User: The target is a bacterial C_GCAxxG_C_C family protein.

Target sequence: MSNEEKQALAEQAYEKAVKYELDYGCCPQCVLATVQETVGIVDDATIKASHGLSGGGGLVGLGACGALTGGLMALSAKFGRDRDKLDRGRYINNFKKNKELVERFRAEFGGITCEELQKQFTGRTYDMWRTEEYKAFDDARGNKCAHATGTVTKWVIEML

Starting nanobody, numbered sequentially along the chain: QVQLQESGGGLVQPGGSLRLSCAASGFTFKDYNMNWVRQAPEKGLEWVSAINKKGDWKYYKDSVKGRFTVSRDNAKNTLYLQMNSLKPEDAAQYYCAKVEDVNGELILYRGQGTQVTVSS

This is the structural model for those sequences.
């Protein structure tokens, strides 16, 4: 594919991942499902396993944004160390790809954890395990988490 | 092996309509985004439309929005493009396409295409 064709594909993947996040939630699964449907490198087991990375891990907010972790998993589906190669080194090229994604994300969004993004998007953090708090977060963030999900998905497609 | 076969092209007058079809085989059609791309003489390949696996997300190039409608029938492994209000600038070879990462390369699979000609 030409660079222009790849860029067009990446822009469409942005839009699809945004829609998936707005419709379904759980950013890591939305990134991975979009990549799966677009280029086929992600299996269903990977999408299911990523569910727990939502909301900074188990919705507690303390871990990395689910859009970012979904993107790291998507890149690793292609560049990661295979199960039967655990004794063949650390696969530095995969970490180089992952490092670039983390650095782009931090530069674009001002942080990498769910709590950091909550502060950037809304000015505070939320206890997503409390119904009123989650509703307040959902209202205050608008499309900003969906935008992060789309942006990471676009970058993943560009980096494949 | 991925196989895509387009049909339904032809000659129409400006303002006319055509419906393109694409028969797919050799892959699990229902699991993939599908795309319509076109190539006119003197131009490169253009992305015209795309549709996700469920058909609840669709993309259109700005110049065709409101005139073209993409759809799919996953039970029949078929992709469609309804083209209304055709203009001379829509004349092109139209291809049904699928993108896949194969051995570290992004590959655009397409059929032989179907010709759309709009007489002025």
């Amino acid at each position: 594919m030409s660079n222009e064709e790849k860029q067009a594909l990446a822009e469409q993947a942005y839009e699809k991942a945004v829609k998936y996040e707005l419709d379904y939630g759980c950013c890591p699964q939305c990134v991975l499902a979009t990549v799966q449907e677009t280029v086929g490198i992600v299996d269903d087991a990977t999408i299911k396993a990523s569910h727990g990375l939502s909301g900074g891990g188990g919705l507690v907010g303390l871990g990395a944004c689910g859009a970012l972790t979904g993107g790291l998993m998507a890149l690793s589906a292609k560049f990661g160390r295979d199960r039967d190669k655990l004794d063949r080194g650390r696969y530095i090229n995969n970490f180089k790809k992952n490092k670039e994604l983390v650095e782009r994300f931090r530069a674009e969004f001002g942080g990498i954890t769910c709590e950091e993004l909550q502060k950037q998007f809304t000015g505070r953090t939320y206890d997503m395990w409390r119904t009123e708090e989650y509703k307040a977060f959902d209202d205050a963030r608008g499309n900003k988490c969906a935008h992060a999900t789309g942006t990471v998905t676009k970058w993943v497609i560009e980096m494949l | 092996q991925v196989q895509l076969q387009e049909s339904g092209g032809g000659l129409v007058q400006p303002g006319g309509s055509l419906r393109l079809s694409c028969a797919a085989s050799g892959f699990t059609f229902k699991d993939y985004n599908m795309n319509w791309v076109r190539q006119a003489p003197e131009k490169g390949l253009e992305w015209v439309s795309a549709i996700n696996k469920k058909g609840d997300w669709k993309y259109y190039k700005d110049s065709v929005k409101g005139r073209f409608t993409v759809s799919r029938d996953n039970a029949k492994n078929t992709l469609y493009l309804q083209m209304n209000s055709l203009k001379p600038e829509d004349a092109a070879q139209y291809y049904c396409a699928k993108v896949e990462d194969v051995n570290g390369e992004l590959i655009l699979y397409r059929g032989q295409g179907t010709q759309v000609t709009v007489s002025s």

All structures and binding outcomes here are computed predictions rather than measurements.

Does mutating the binder's aspartate 101 to leucine improve binding?

Expert: Yes, predicted binding improves, making this variant the baseline. This CDR3 residue loses its salt bridge to target Lys78 but still rests against Ile41 and Lys78 and keeps its backbone hydrogen bond with Val39. Leucine plausibly suits the nonpolar parts of those side chains. Binder Leu45 also gains contact with target Glu5.

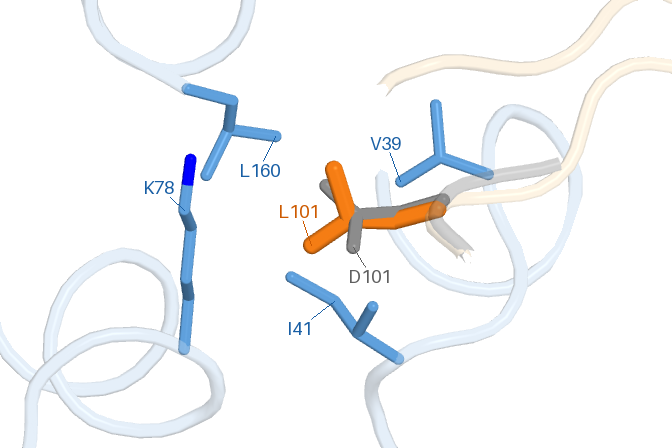
Aspartate 101 (gray) to leucine (orange), with target Val39, Ile41 and Lys78 in blue. Throughout, dashed lines are the polar contacts of just the one model drawn; the text counts only contacts that most of the models share.

User: Are aspartate 31 to asparagine and asparagine 52 to glutamine expected to increase affinity?

Expert: No, a decrease is expected. In the baseline, CDR1 Asp31 only grazes target Glu37, while CDR2 Asn52 hydrogen-bonds to target Tyr20. A longer amide might spoil that bond, but the variant cannot be placed reliably.

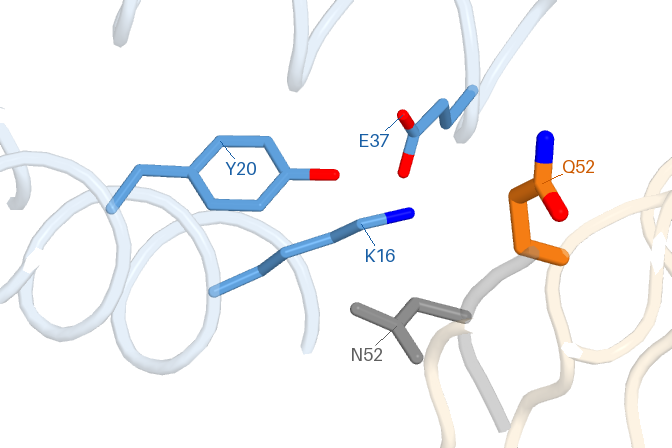
Asparagine 52 to glutamine, with target Lys16, Tyr20 and Glu37.

User: Does lysine 53 to tryptophan weaken or strengthen the association?

Expert: It weakens the predicted association. Lys53 in CDR2 lies against target Glu37, so losing its positive charge may matter, though the tryptophan's position is uncertain.

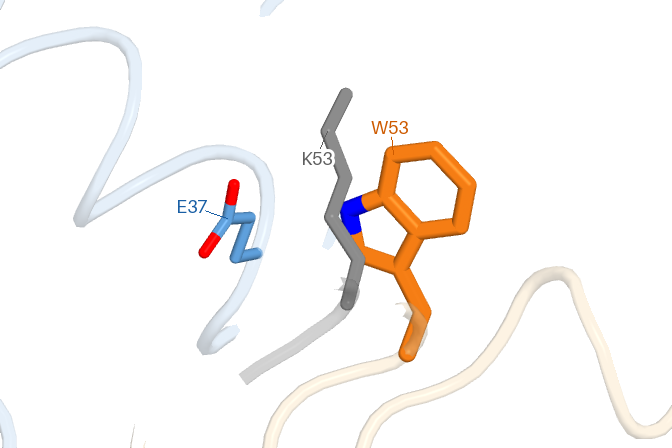
Lysine 53 to tryptophan, with target Glu37.

User: Would asparagine 52 to tryptophan, tryptophan 57 to histidine and leucine 106 to tryptophan bind better or worse than the baseline?

Expert: Far worse, by prediction, with no dependable binding arrangement. Baseline Asn52 bonds to target Tyr20, CDR2 Trp57 covers target Gln12, Lys16 and Lys19, and CDR3 Leu106 nestles against target Met1, Lys6 and Val39. With all three changed, none can be blamed alone.

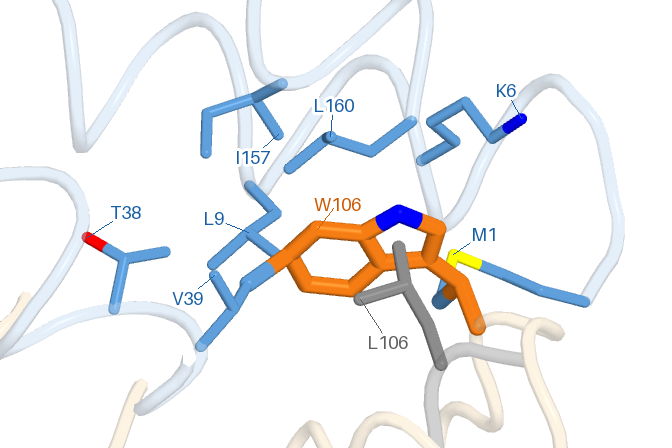
Leucine 106 to tryptophan, with target Met1, Lys6 and Val39.

User: If the binder carried aspartate 31 to lysine, valine 99 to histidine and leucine 106 to glutamine, would binding get stronger?

Expert: No, it is predicted to weaken greatly. CDR3 Val99 normally meets target Met1 and Leu9, sharing a largely nonpolar patch with binder Leu106. Polar replacements probably suit it poorly, although their contacts are unresolved.

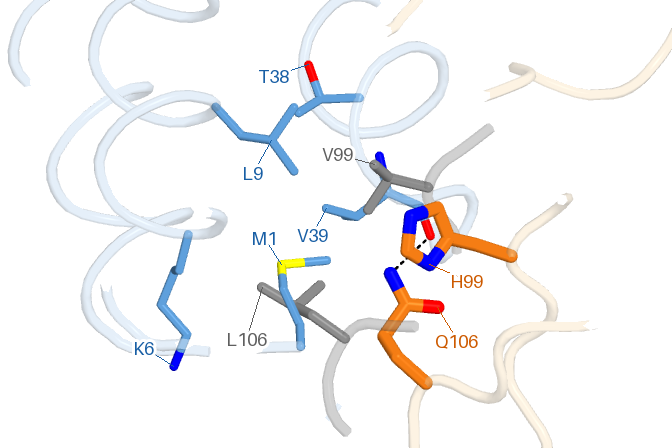
Leucine 106 to glutamine and valine 99 to histidine, with target Met1, Leu9 and Val39.

User: Does tryptophan 57 to glutamate improve on the baseline?

Expert: No, predicted binding declines sharply, and no reliable pose emerges. Glutamate could in principle attract target Lys16 and Lys19, but the broad ring lying against them apparently matters more.

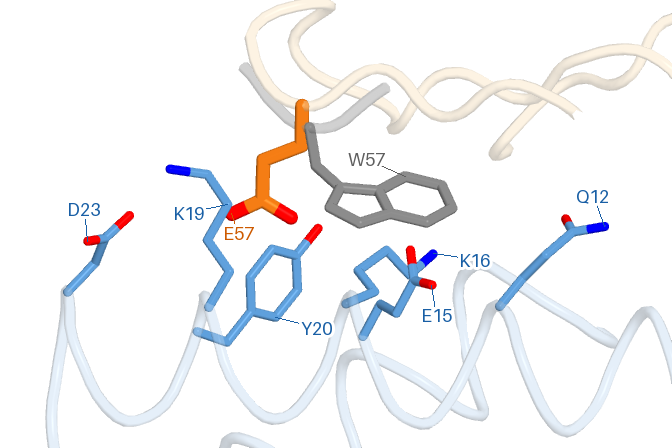
Tryptophan 57 to glutamate, overlaid on the earlier pose, with target Gln12, Lys16 and Lys19.

User: Are asparagine 33 to glutamine, lysine 53 to tryptophan and isoleucine 107 to valine expected to increase affinity?

Expert: Yes, a large increase is expected, and all three enter the baseline. Gln33 in CDR1 keeps the hydrogen bonds to target Lys16 and the Glu37 backbone and adds one to Gln12, plausibly through its longer reach. Trp53 retains contact with target Glu37 and adds a backbone hydrogen bond, while CDR3 Val107 just brushes target Met1. Binder Lys54 replaces Asp56 in bonding to target Tyr24. Since Trp53 alone is unfavorable, the gain seems to need one or both companion mutations.

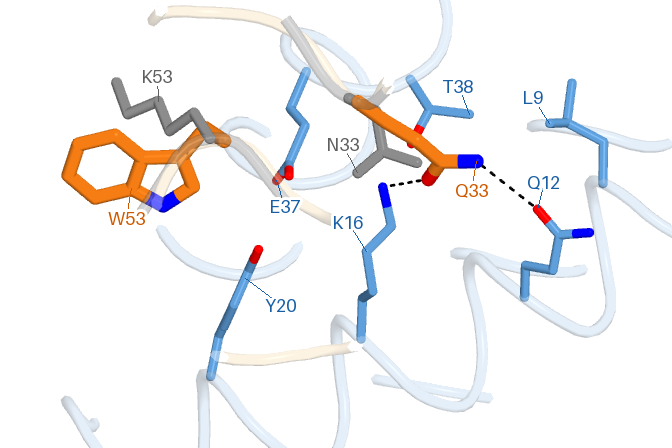
Asparagine 33 to glutamine and lysine 53 to tryptophan, with target Gln12, Lys16 and Glu37.

User: Does valine 99 to tryptophan weaken or strengthen the association?

Expert: It greatly weakens the modelled association. Valine fits against target Met1 and Leu9. The variant has no trustworthy placement, but a likely explanation is that tryptophan is too bulky here.

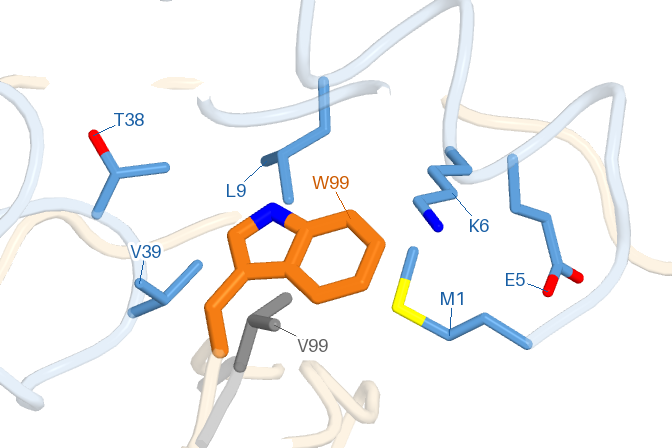
Valine 99 to tryptophan, overlaid on the earlier pose, with target Met1 and Leu9.

User: Would lysine 54 to phenylalanine, glutamate 100 to arginine and leucine 101 to phenylalanine bind better or worse?

Expert: Far worse than the baseline, as computed. Phenylalanine's side chain cannot replace the hydrogen bond from CDR2 Lys54 to target Tyr24, and at binder position 101 it may crowd target Ile41 and Lys78. CDR3 Glu100 only skims target Val39. The new geometry is uncertain, and the effects cannot be separated.

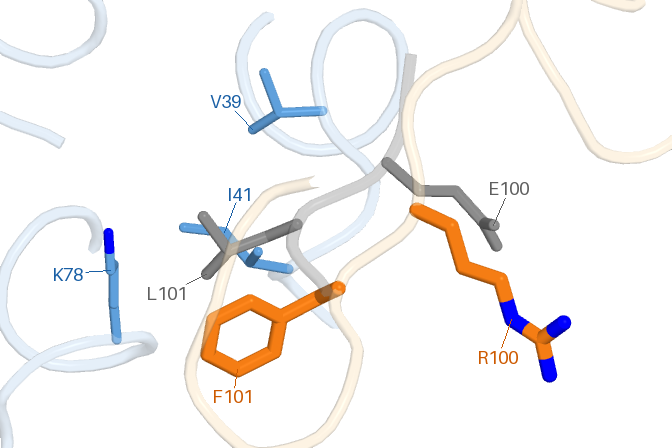
Leucine 101 to phenylalanine and glutamate 100 to arginine, with target Val39, Ile41 and Lys78.

User: With asparagine 52 to methionine, tryptophan 53 to leucine and valine 107 to phenylalanine, would binding get stronger?

Expert: No, it is expected to weaken greatly, with no clear pose. Methionine lacks the amide that bonds to target Tyr20, leucine offers target Glu37 less surface, and phenylalanine adds bulk near target Met1. Any of these could contribute.

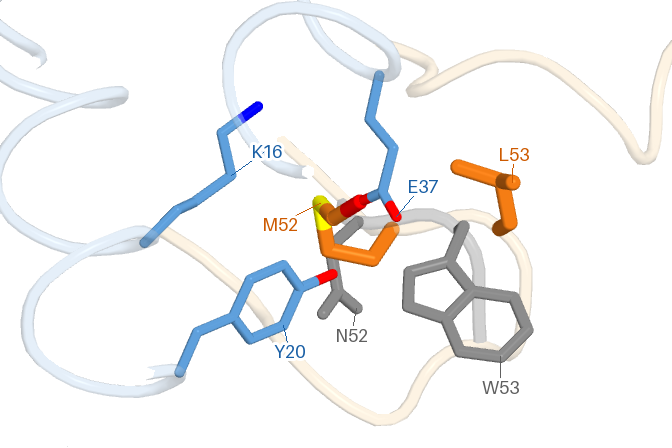
Asparagine 52 to methionine and tryptophan 53 to leucine, with target Tyr20 and Glu37.

User: Do aspartate 31 to asparagine and glycine 104 to aspartate improve binding?

Expert: Yes, predicted binding improves, and both join the baseline. Asn31 still hardly reaches target Glu37, and CDR3 Asp104 keeps the backbone hydrogen bond to target Lys78. Binder Leu45 loses contact with target Glu5, and binder Leu101 loses its backbone bond with target Val39. The contacts do not explain the gain, though a negative charge near that lysine may help.

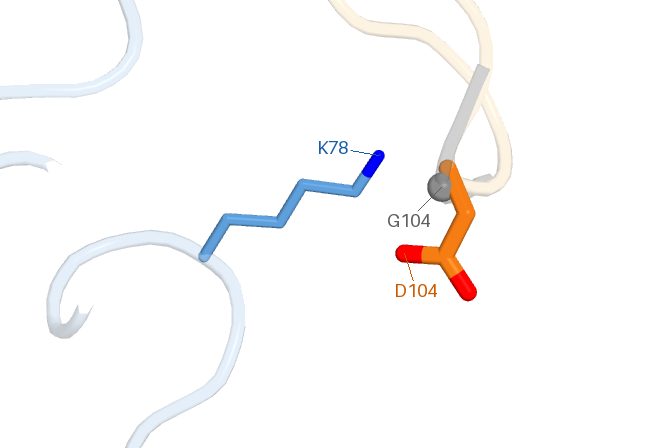
Glycine 104 to aspartate, with target Lys78.

User: Are leucine 101 to lysine and leucine 106 to isoleucine expected to increase affinity?

Expert: No, essentially no change is expected, so the baseline stays. Lys101 keeps target Ile41, but both it and binder Asp104 lose target Lys78. Ile106 still touches target Met1, without the backbone bond, and trades Lys6 and Val39 for Ile41 and Leu160. Framework Trp47 gains target Glu5, so new contacts may offset the losses.

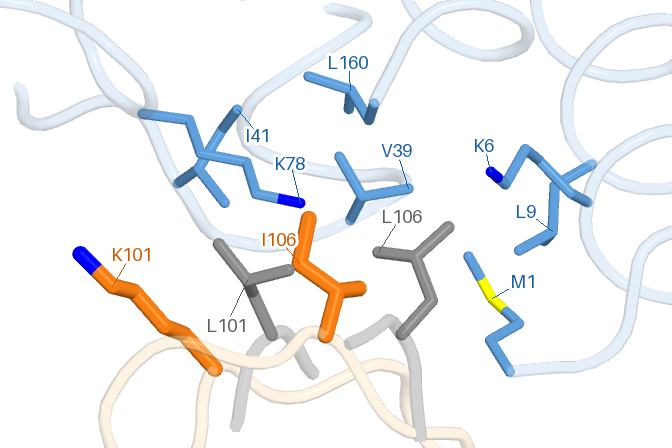
Leucine 106 to isoleucine and leucine 101 to lysine, with target Met1, Ile41 and Lys78.

User: Does glutamate 100 to glutamine weaken or strengthen the association?

Expert: It does neither in the prediction and is not kept. Both side chains only graze target Val39, suggesting that this charge matters little. Binder Trp47 again picks up target Glu5, without evident benefit.

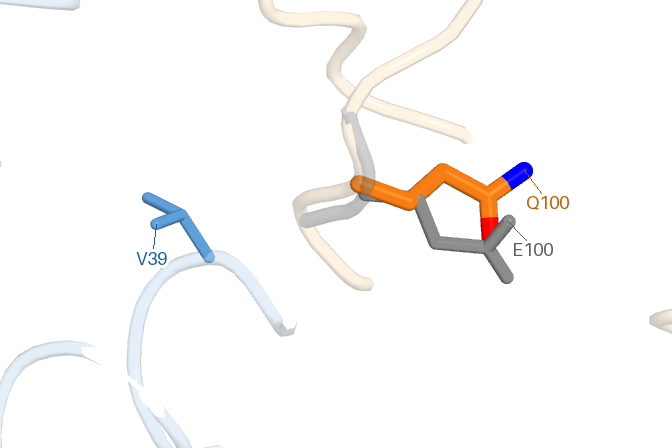
Glutamate 100 to glutamine, with target Val39.

User: Would asparagine 52 to aspartate and tryptophan 57 to arginine bind better or worse?

Expert: Far worse, according to the prediction, which cannot place the variant confidently. The mutations put a charge beside target Tyr20 and remove the ring that spans target Gln12, Glu15, Lys16 and Lys19 and hydrogen-bonds to Glu15. Either could be costly.

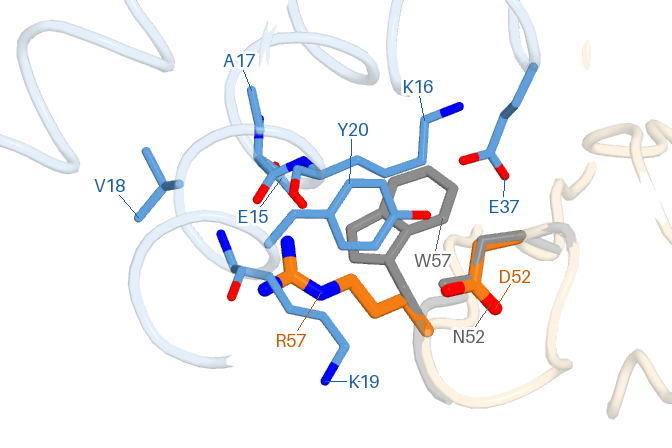
Tryptophan 57 to arginine and asparagine 52 to aspartate, overlaid on the earlier pose, with target Glu15, Lys19 and Tyr20.

User: If the binder carried only tryptophan 57 to arginine, would binding get stronger?

Expert: No, predicted binding falls steeply even with Asn52 intact, and the pose is again uncertain. Arginine might pair with target Glu15 but would also face Lys16 and Lys19. Both charges fare badly here, which points to a need for tryptophan's flat surface.

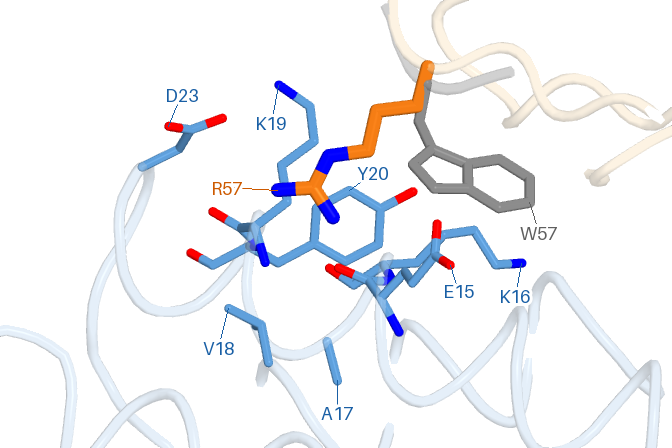
Tryptophan 57 to arginine, overlaid on the earlier pose, with target Glu15, Lys16 and Lys19.

User: Do asparagine 35 to phenylalanine and leucine 101 to isoleucine improve on the baseline?

Expert: No, modelled binding declines. CDR1 Asn35 lightly touches target Gln12, whereas Phe35 presses on target Leu9. It may displace binder Trp47 and Val99, which both lose that contact; Val99 also loses target Val39. Ile101 keeps target Ile41, exchanges Lys78 for Val39 and Leu160, and regains the Val39 backbone bond. Either mutation could be responsible.

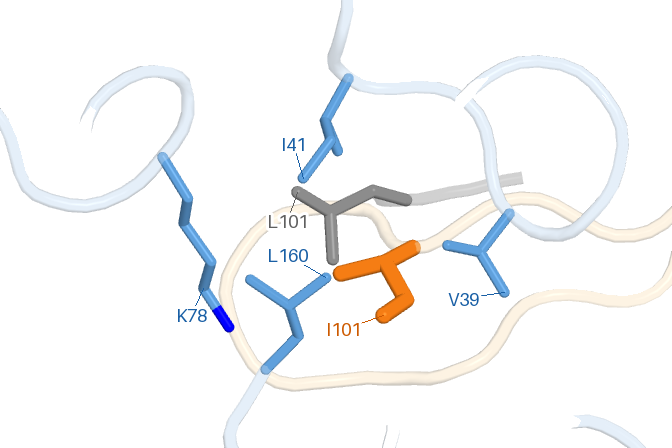
Leucine 101 to isoleucine, with target Val39, Ile41, Lys78 and Leu160.

User: Are asparagine 52 to tyrosine, leucine 101 to proline and aspartate 104 to glycine expected to increase affinity?

Expert: No, a large decrease is expected. Tyrosine may be too large to preserve the bond to target Tyr20, proline may distort CDR3 beside target Ile41, and glycine removes a charge near target Lys78. No reliable structure distinguishes these possibilities.

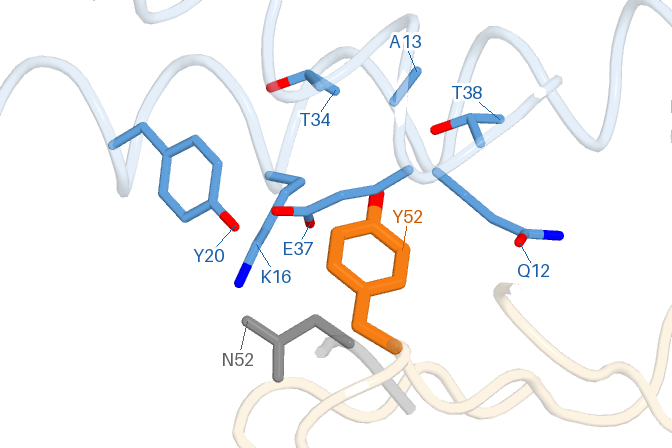
Asparagine 52 to tyrosine, with target Lys16, Tyr20 and Glu37.

User: Which design is best overall?

Expert: The one combining aspartate 31 to asparagine, asparagine 33 to glutamine, lysine 53 to tryptophan, aspartate 101 to leucine, glycine 104 to aspartate and isoleucine 107 to valine. It is predicted to bind far better than the starting nanobody, with a confidently modelled interface.

Final sequence: QVQLQESGGGLVQPGGSLRLSCAASGFTFKNYQMNWVRQAPEKGLEWVSAINWKGDWKYYKDSVKGRFTVSRDNAKNTLYLQMNSLKPEDAAQYYCAKVELVNDELVLYRGQGTQVTVSS

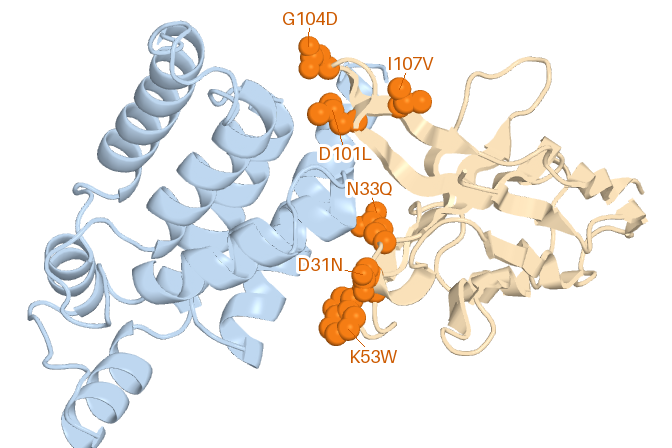
The final complex, with the target pale blue, the binder pale orange and mutated side chains as orange spheres.

User: What does this target want from a binder?

Expert: Along the target's helical stretch from Gln12 to Tyr20, the predictions favor a broad aromatic tryptophan at binder position 57 and a short amide at 52, although Asn52 is never replaced alone. They also favor Gln33, bonding to target Gln12 and Lys16, and Trp53 against target Glu37, as a combination with Val107.

In CDR3, they favor modestly sized aliphatic side chains: Val99 and Leu106 on the target's Met1, Leu9 and Val39 patch, and Leu101 against target Ile41 and Lys78. An acidic residue at binder position 104 may help, while 100 tolerates losing its charge.

They disfavor charged residues at binder position 57, tryptophan at 99, and Trp53 without its companions. Less certainly, since the evidence comes from combined mutations, they disfavor replacing Asn52, adding bulk at 35 or 106, and making 99 and 106 polar.